# Reshaping a nanobody against a Bacteroidota four helix bundle protein

The surface this nanobody covers on its target, a four helix bundle protein from Bacteroidota, is helical and largely hydrophobic, with some polar and charged side chains.

Target sequence: MADQLSRASYSIPLNIAEGSAKFSKPDRRNYFTTARGSLFECIAILEIMHAEGKLAATTYMELTSLGEELSKMLYTMVKNLQ

Starting nanobody: QVQLQESGGGLVQAGGSLRLSCAASGSGISFHVMGWYRQAPGKQRELVAVIVAILTHYADSVKGRFTISRDNAKNTVYLQMDSLRPEDTAVYYCNALSPERPDNDYWGQGTQVTVSS

Nothing here is measured: all structures and effects on binding come from a structure prediction model. Residues are numbered sequentially along each chain, without an antibody numbering scheme. Every replacement is in the binder, and each mutant is built on and compared with the best design so far, called the reference.

## p.Ile54Arg + p.Pro99Thr + p.Pro102Thr

Ile54 in CDR2 touches target Leu66. In CDR3, Pro99 meets target Met73, Thr76, Met77 and Asn80, while Pro102 meets target Arg28, Met77, Asn80 and Leu81.

The prediction marks this mutant as affinity-lowering. No reliable pose emerges, so contacts cannot explain the loss, and the starting design remains the reference.

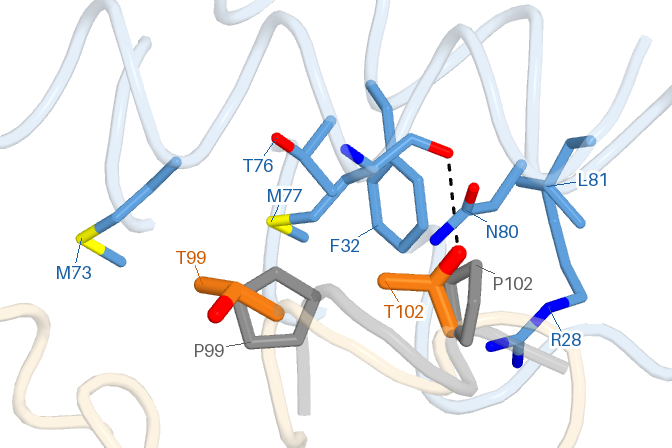
Replacements p.Pro99Thr + p.Pro102Thr near target Arg28, Met77 and Asn80, with old side chains gray, new ones orange and target residues blue. Here and below, any dashes link polar atoms that lie close in one sampled model; the text follows the consensus of the predictions, so the two can differ.

## p.Ala53Leu + p.Asp103Glu

Ala53 in CDR2 has no stable contact, and Asp103 in CDR3 only grazes target Lys25, Arg28 and Leu81.

Set against the reference, predicted affinity comes out about even. Leu53 reaches target Leu66, Glu69 and Leu70, and Glu103 rests on target Lys25. The added contacts bring no clear benefit, and the pair is set aside.

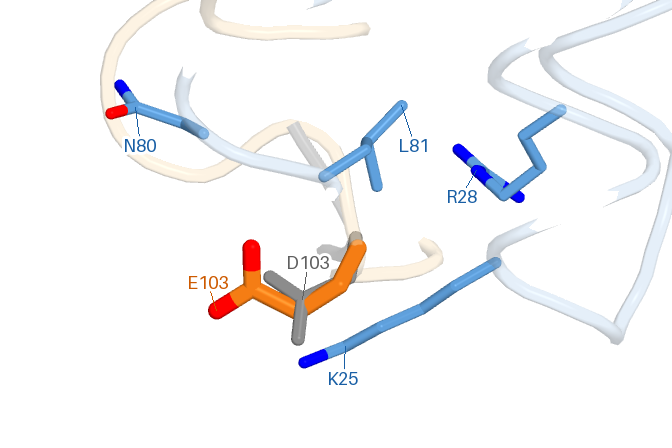
Replacement p.Asp103Glu beside target Lys25, Arg28 and Leu81.

## p.His32Arg + p.Thr56Phe

His32 in CDR1 lies against target Met73, while Thr56 in CDR2 skims target Pro13.

The mutant is predicted to bind about as strongly as the reference, which stays. Arg32 trades target Met73 for a salt bridge with target Glu69, perhaps an even exchange. Phe56, despite its size, hardly reaches the surface.

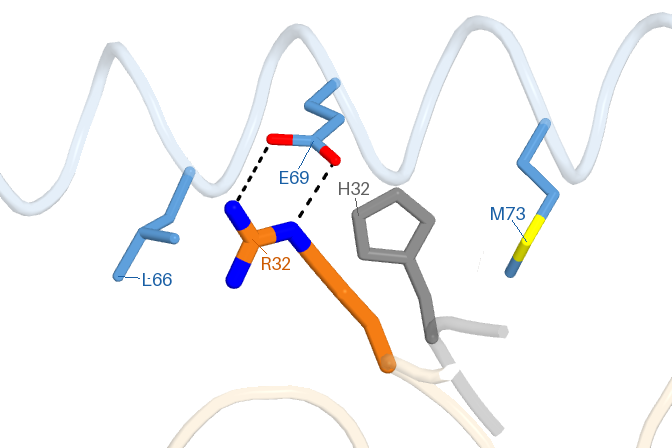
Replacement p.His32Arg with target Leu66, Glu69 and Met73.

## p.Ala53Leu + p.Leu97Met + p.Asp105Ser

Ala53 lacks a steady partner. In CDR3, Leu97 sits on target Phe32 and Met77, and Asp105 forms a salt bridge with target Arg28.

The computed verdict is an improved binder, which becomes the reference. Leu53 again covers target Leu66, Glu69 and Leu70, Met97 keeps leucine's partners, and Ser105 hydrogen-bonds to target Arg28 and the backbone of target Ser20. Framework Tyr37 engages target Ala17 and Ala21, although Pro99 loses target Thr76 and Asn80. Since Leu53 brings no clear gain in its earlier pairing, flexible methionine or compact serine may contribute, but neither is tested alone.

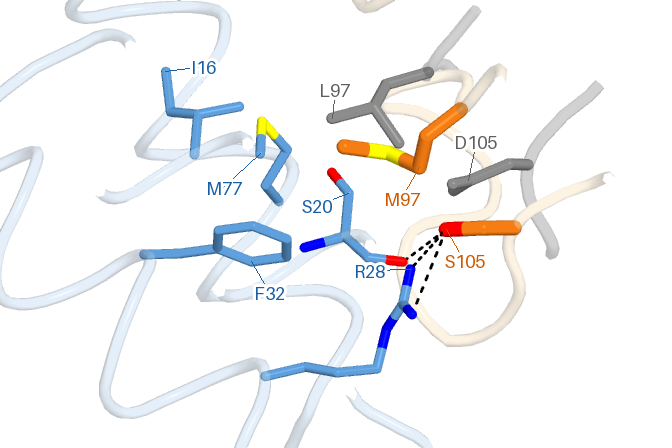
Replacements p.Leu97Met + p.Asp105Ser among target Ser20, Arg28, Phe32 and Met77.

## p.Leu53Met + p.Ile54Pro + p.Pro102Phe

Leu53 contacts target Leu66, Glu69 and Leu70, and Ile54 shares the first of these. Pro102 lies on target Met77, Asn80 and Leu81, its backbone hydrogen-bonded to target Arg28.

These replacements are predicted to be strongly affinity-lowering and are dropped. The pose shifts, leaving Met53 and Pro54 just brushing target Leu66, and Phe102 scarcely reaching target Asn80. Proline may distort CDR2, or the aromatic ring may be too bulky for its site.

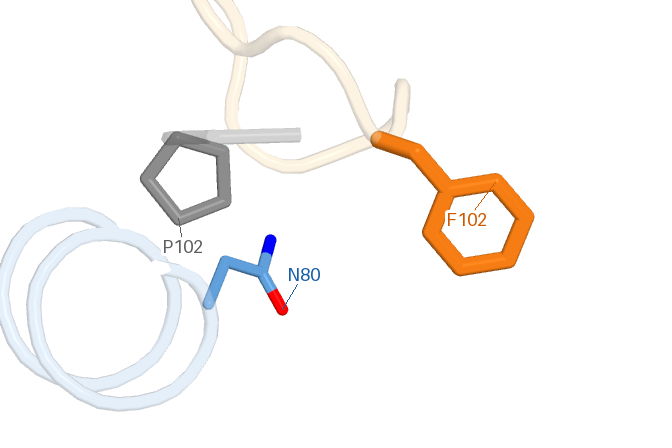
Replacement p.Pro102Phe near target Asn80, with the old binder laid onto the new pose.

## p.Thr56Ser + p.Asp103Val

Thr56 has only a glancing contact with target Pro13, and Asp103 leans on target Lys25.

Modelled affinity comes out behind the reference, so neither replacement is kept. Ser56 remains peripheral. Val103 contacts target Leu81 instead and bonds through its backbone to target Arg28, while binder His32 loses target Met73. Removing a negative charge near lysine and arginine may be part of the cost.

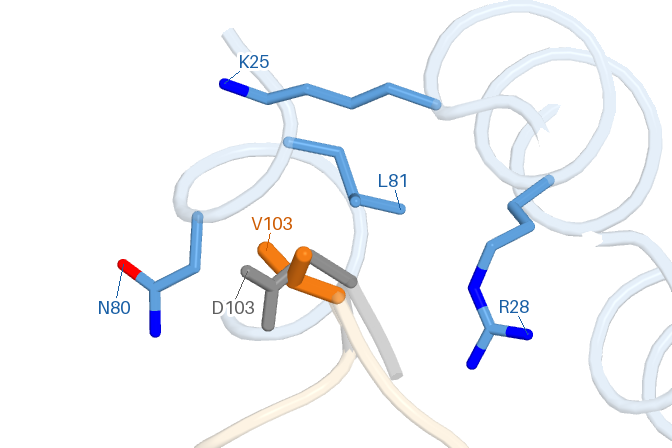
Replacement p.Asp103Val with target Lys25, Arg28 and Leu81.

## p.His32Asn + p.Pro99Ala

His32 and Pro99 both touch target Met73, and Pro99 also meets target Met77.

This mutant is expected to bind more strongly than the reference and takes its place. Asn32 retains target Met73, and Ala99 keeps only target Met77. Binder Met97 gains target Ser20, while Val52 loses target Pro13. Smaller side chains may let the loops settle more comfortably, though the contacts offer no clear explanation.

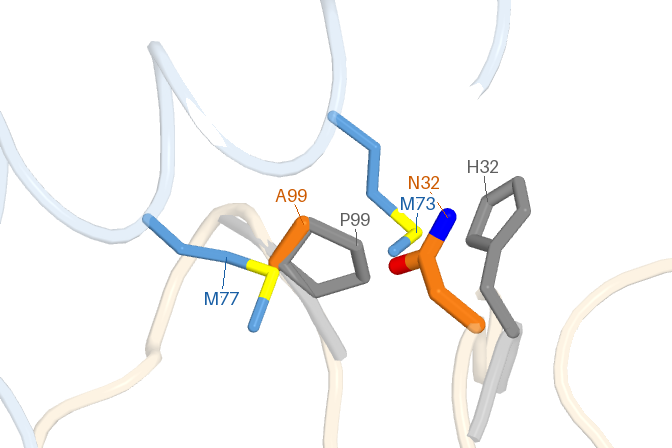
Replacements p.His32Asn + p.Pro99Ala beside target Met73 and Met77.

## p.Leu55Ile + p.His57Phe + p.Ser105Phe

In CDR2, Leu55 spans target Ile12, Pro13, Leu66 and Leu70, and His57 covers target Tyr10, Pro13 and Leu14. Ser105 hydrogen-bonds to target Ser20 and Arg28.

The predicted verdict is a severely impaired binder, and the reference stands. Ile55 holds only target Leu66, whereas Phe57 keeps histidine's partners. Phe105 lies against target Lys22, Phe23 and Arg28 without serine's hydrogen bonds. Those missing bonds and the poorer fit of beta-branched isoleucine are both plausible causes.

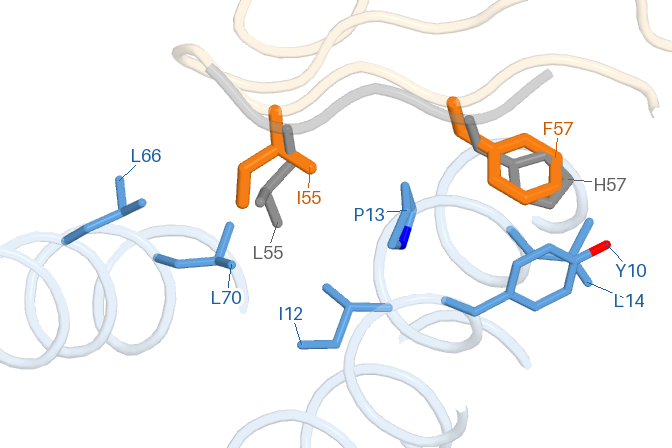
Replacements p.Leu55Ile + p.His57Phe among target Tyr10, Pro13, Leu66 and Leu70.

## p.Ile54Ala + p.Pro102Ala

Ile54 rests on target Leu66. Pro102 touches target Met77, Asn80 and Leu81 and makes a backbone hydrogen bond to target Arg28.

The prediction classes the pair as affinity-enhancing, making this mutant the reference. The alanines preserve these contacts except the one with target Asn80, which now bonds to the backbone of binder Ala99. Binder Asn95 and Ser105 gain hydrogen bonds to target Ser20, as Met97 loses touch with it. CDR3 may be seating its polar groups better, though the two replacements cannot be separated.

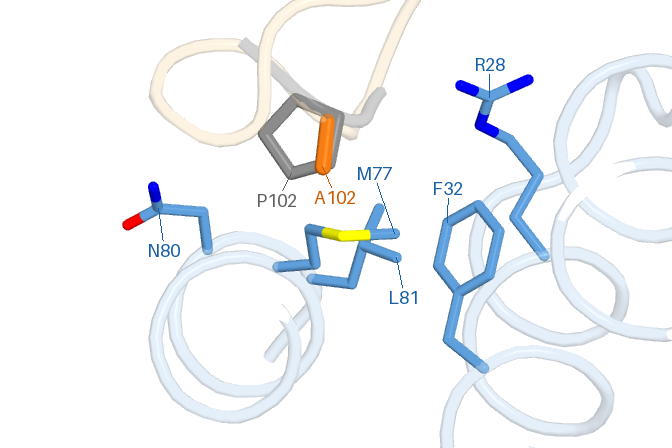
Replacement p.Pro102Ala with target Arg28, Met77, Asn80 and Leu81.

## p.Ala102Pro + p.Asn104Glu

Ala102 contacts target Arg28, Met77 and Leu81, while nearby Asn104 only grazes that arginine.

Computed affinity falls behind the reference, which is retained. Pro102 recovers target Asn80, and the Glu104 backbone bonds to target Arg28. However, the hydrogen bonds just gained by binder Asn95, Ala99 and Ser105 disappear, suggesting that proline restricts how the loop sits.

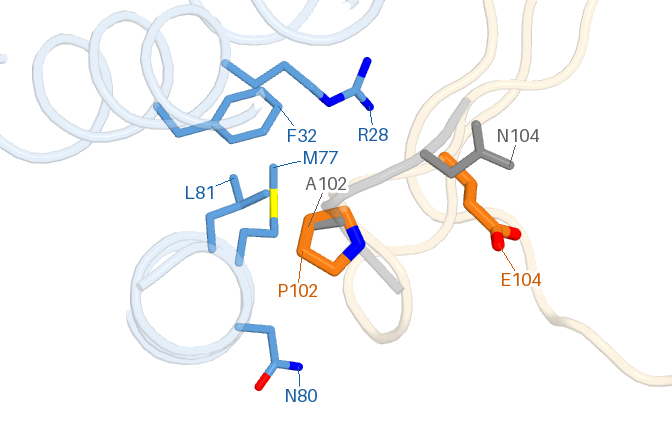
Replacements p.Ala102Pro + p.Asn104Glu near target Arg28, Asn80 and Leu81.

## p.Ala54Leu + p.His57Tyr

Ala54 touches target Leu66, and His57 lies over target Tyr10, Pro13 and Leu14.

In the model, the mutant binds about as strongly as the reference and is not adopted. Leu54 finds no new partner, so extra bulk seems to add little there. Tyr57 keeps target Pro13 and Leu14 but loses target Tyr10.

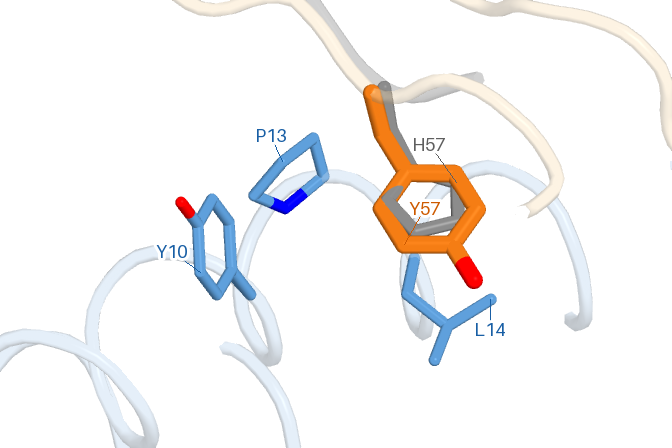
Replacement p.His57Tyr beside target Tyr10, Pro13 and Leu14.

## p.Gly28Lys + p.Ala54Leu + p.His57Tyr

The same CDR2 replacements, facing target Leu66 and the patch around target Pro13, are joined by one at Gly28, a CDR1 residue with no lasting contact.

The modelled verdict is a roughly equivalent binder, leaving the reference unchanged. Lys28 finds no partner, and Leu54 stays on target Leu66. Tyr57 now keeps all of histidine's contacts, so touching target Tyr10 appears to matter little.

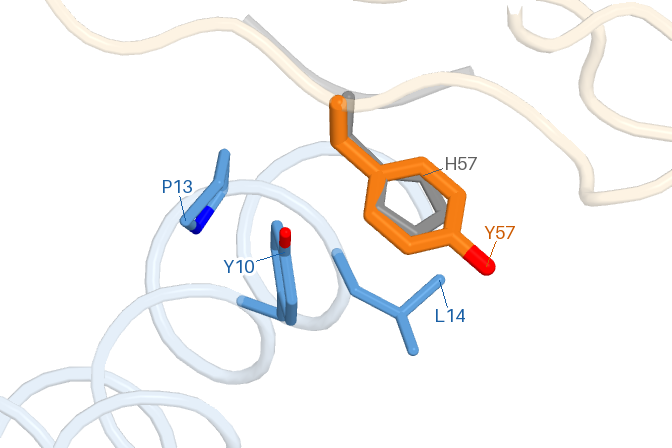
Replacement p.His57Tyr with target Tyr10, Pro13 and Leu14.

## p.Asp103Glu + p.Asn104Glu

Asp103 sits against target Lys25, and Asn104 lightly brushes target Arg28.

The pair is predicted to be affinity-preserving and is not carried forward. Glu103 keeps both the charge and the lysine contact, and the Glu104 backbone bonds to target Arg28. Tolerance of Glu104 here points to proline as the likelier problem in p.Ala102Pro + p.Asn104Glu.

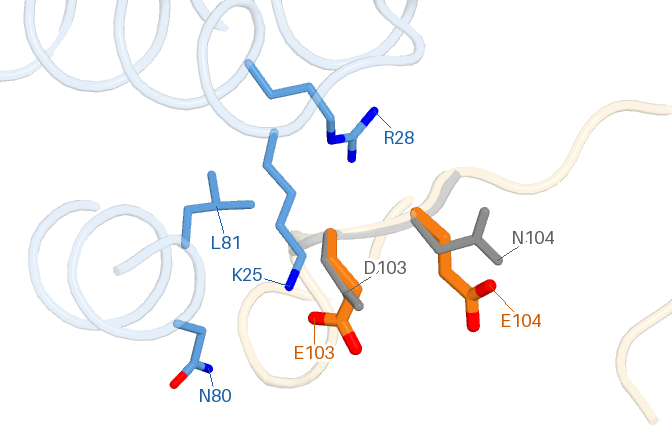
Replacements p.Asp103Glu + p.Asn104Glu near target Lys25 and Arg28.

## p.His57Tyr + p.Ala102Pro + p.Asn104Glu

His57 covers target Tyr10, Pro13 and Leu14. Ala102 meets target Met77, Leu81 and Arg28, the last of which Asn104 just reaches.

Predicted affinity comes out behind, and the reference holds. Tyr57 loses target Tyr10, Pro102 adds target Asn80, and Glu104 bonds to target Arg28. Binder Ala99 and Ser105 again lose hydrogen bonds to target Asn80 and Ser20, respectively. Because Tyr57 and Glu104 both occur in neutral mutants, Pro102 is the probable cause.

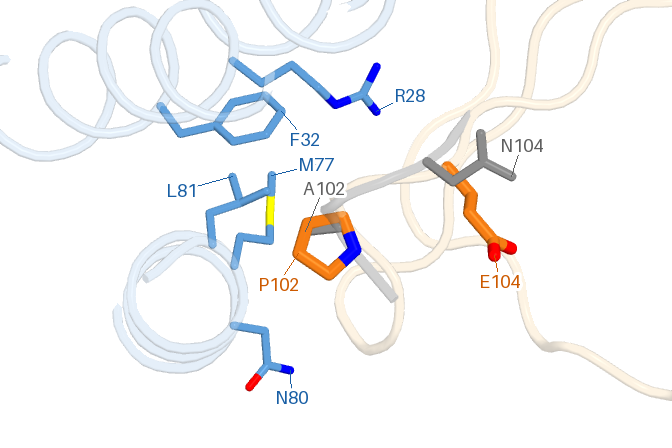
Replacements p.Ala102Pro + p.Asn104Glu among target Arg28, Met77 and Asn80.

## p.Met97Gly + p.Ala99Ile

Met97 nestles against target Phe32 and Met77. Ala99 touches target Thr76 and Met77, with a backbone hydrogen bond to target Asn80.

This mutant is predicted to bind far less strongly than the reference and is discarded. Gly97 merely skims target Ser20, while Ile99 adds target Met73. Binder Ala54, Leu55 and Glu100 lose target Leu66, Leu70 and Asn80, respectively. Glycine probably leaves a hydrophobic gap and loosens the loop, though crowding by isoleucine may contribute.

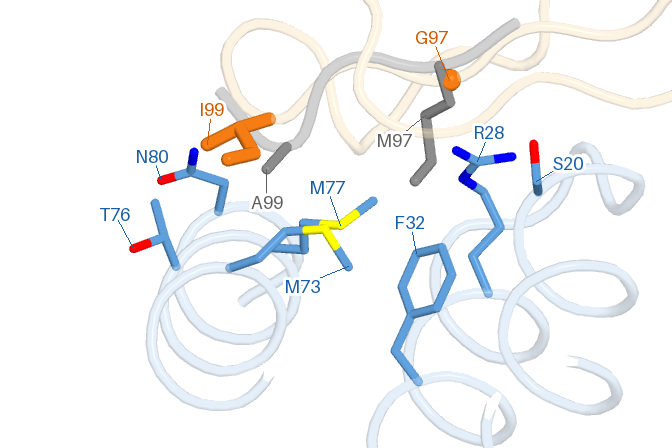
Replacements p.Met97Gly + p.Ala99Ile with target Phe32, Met73 and Met77.

## p.Asn32Gln + p.Asn95Asp + p.Asn104Tyr

Asn32 contacts target Met73, Asn95 in CDR3 hydrogen-bonds to target Ser20, and Asn104 grazes target Arg28.

The computed verdict is a comparable binder, so the reference stays. Each new residue repeats its predecessor's role, which may explain the tie. Elsewhere, binder Leu53 gains target Met73 and Met97 gains target Ser20, to which Ser105 loses a hydrogen bond.

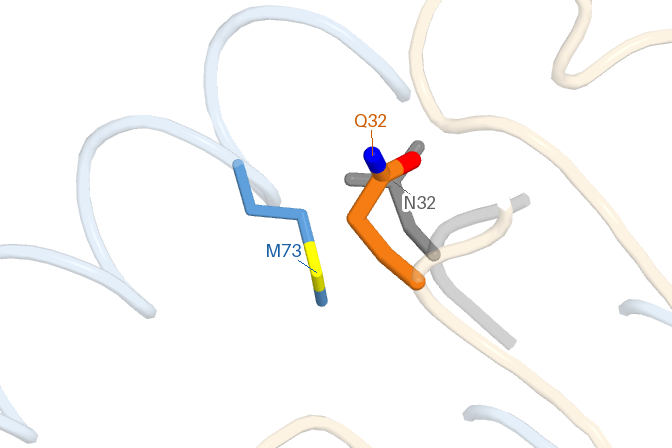
Replacement p.Asn32Gln beside target Met73.

## p.Asn95Gly + p.Glu100Asp

Asn95 hydrogen-bonds to target Ser20, and the backbone of Glu100 in CDR3 bonds to target Asn80.

The prediction labels this mutant affinity-preserving, and it is not adopted. Asp100 keeps the backbone bond, which needs no particular side chain. Gly95 loses steady contact and Ser105 gives up a bond to target Ser20, suggesting that these interactions are dispensable.

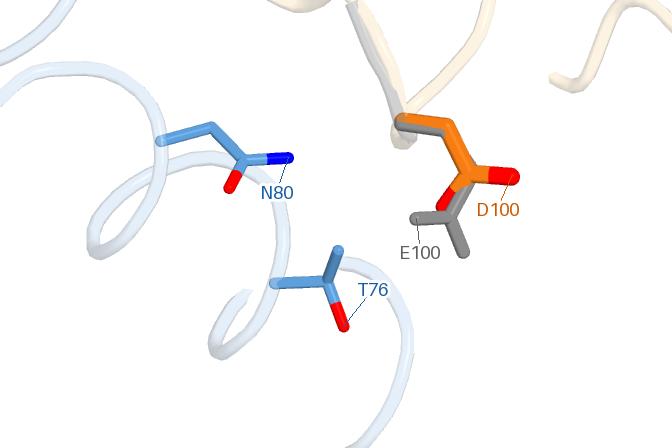
Replacement p.Glu100Asp near target Thr76 and Asn80.

## The resulting design

The best design carries p.His32Asn + p.Ala53Leu + p.Ile54Ala + p.Leu97Met + p.Pro99Ala + p.Pro102Ala + p.Asp105Ser. It is predicted to bind far better than the start, with a confidently modelled interface.

Final sequence: QVQLQESGGGLVQAGGSLRLSCAASGSGISFNVMGWYRQAPGKQRELVAVIVLALTHYADSVKGRFTISRDNAKNTVYLQMDSLRPEDTAVYYCNAMSAERADNSYWGQGTQVTVSS

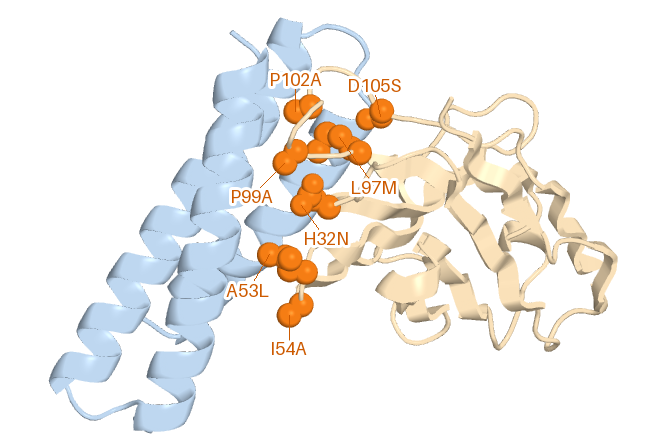
The whole final complex, with the target pale blue, the binder pale orange and side chains that differ from the start as orange spheres.

## What this target wants from a binder

The predictions favor hydrophobic coverage by CDR2. Binder Val50, Val52, Leu53 and Leu55 cover the surface around target Pro13, Ile16, Leu66 and Leu70, supported by framework contacts with target Ala17 and Ala21. Alanine suffices at binder position 54, and histidine or tyrosine suits 57.

In CDR3, they favor methionine at 97 against target Phe32 and Met77, and alanines at 99 and 102, with backbones bonded to target Asn80 and Arg28. An acidic residue at 103 suits target Lys25, and serine at 105 links target Ser20 and Arg28.

Because replacements come in groups, individual preferences remain inferences. With that caution, the predictions argue against glycine at binder position 97, proline at 54 or 102, isoleucine at 55, valine at 103, and a bulky phenylalanine at 102 or 105.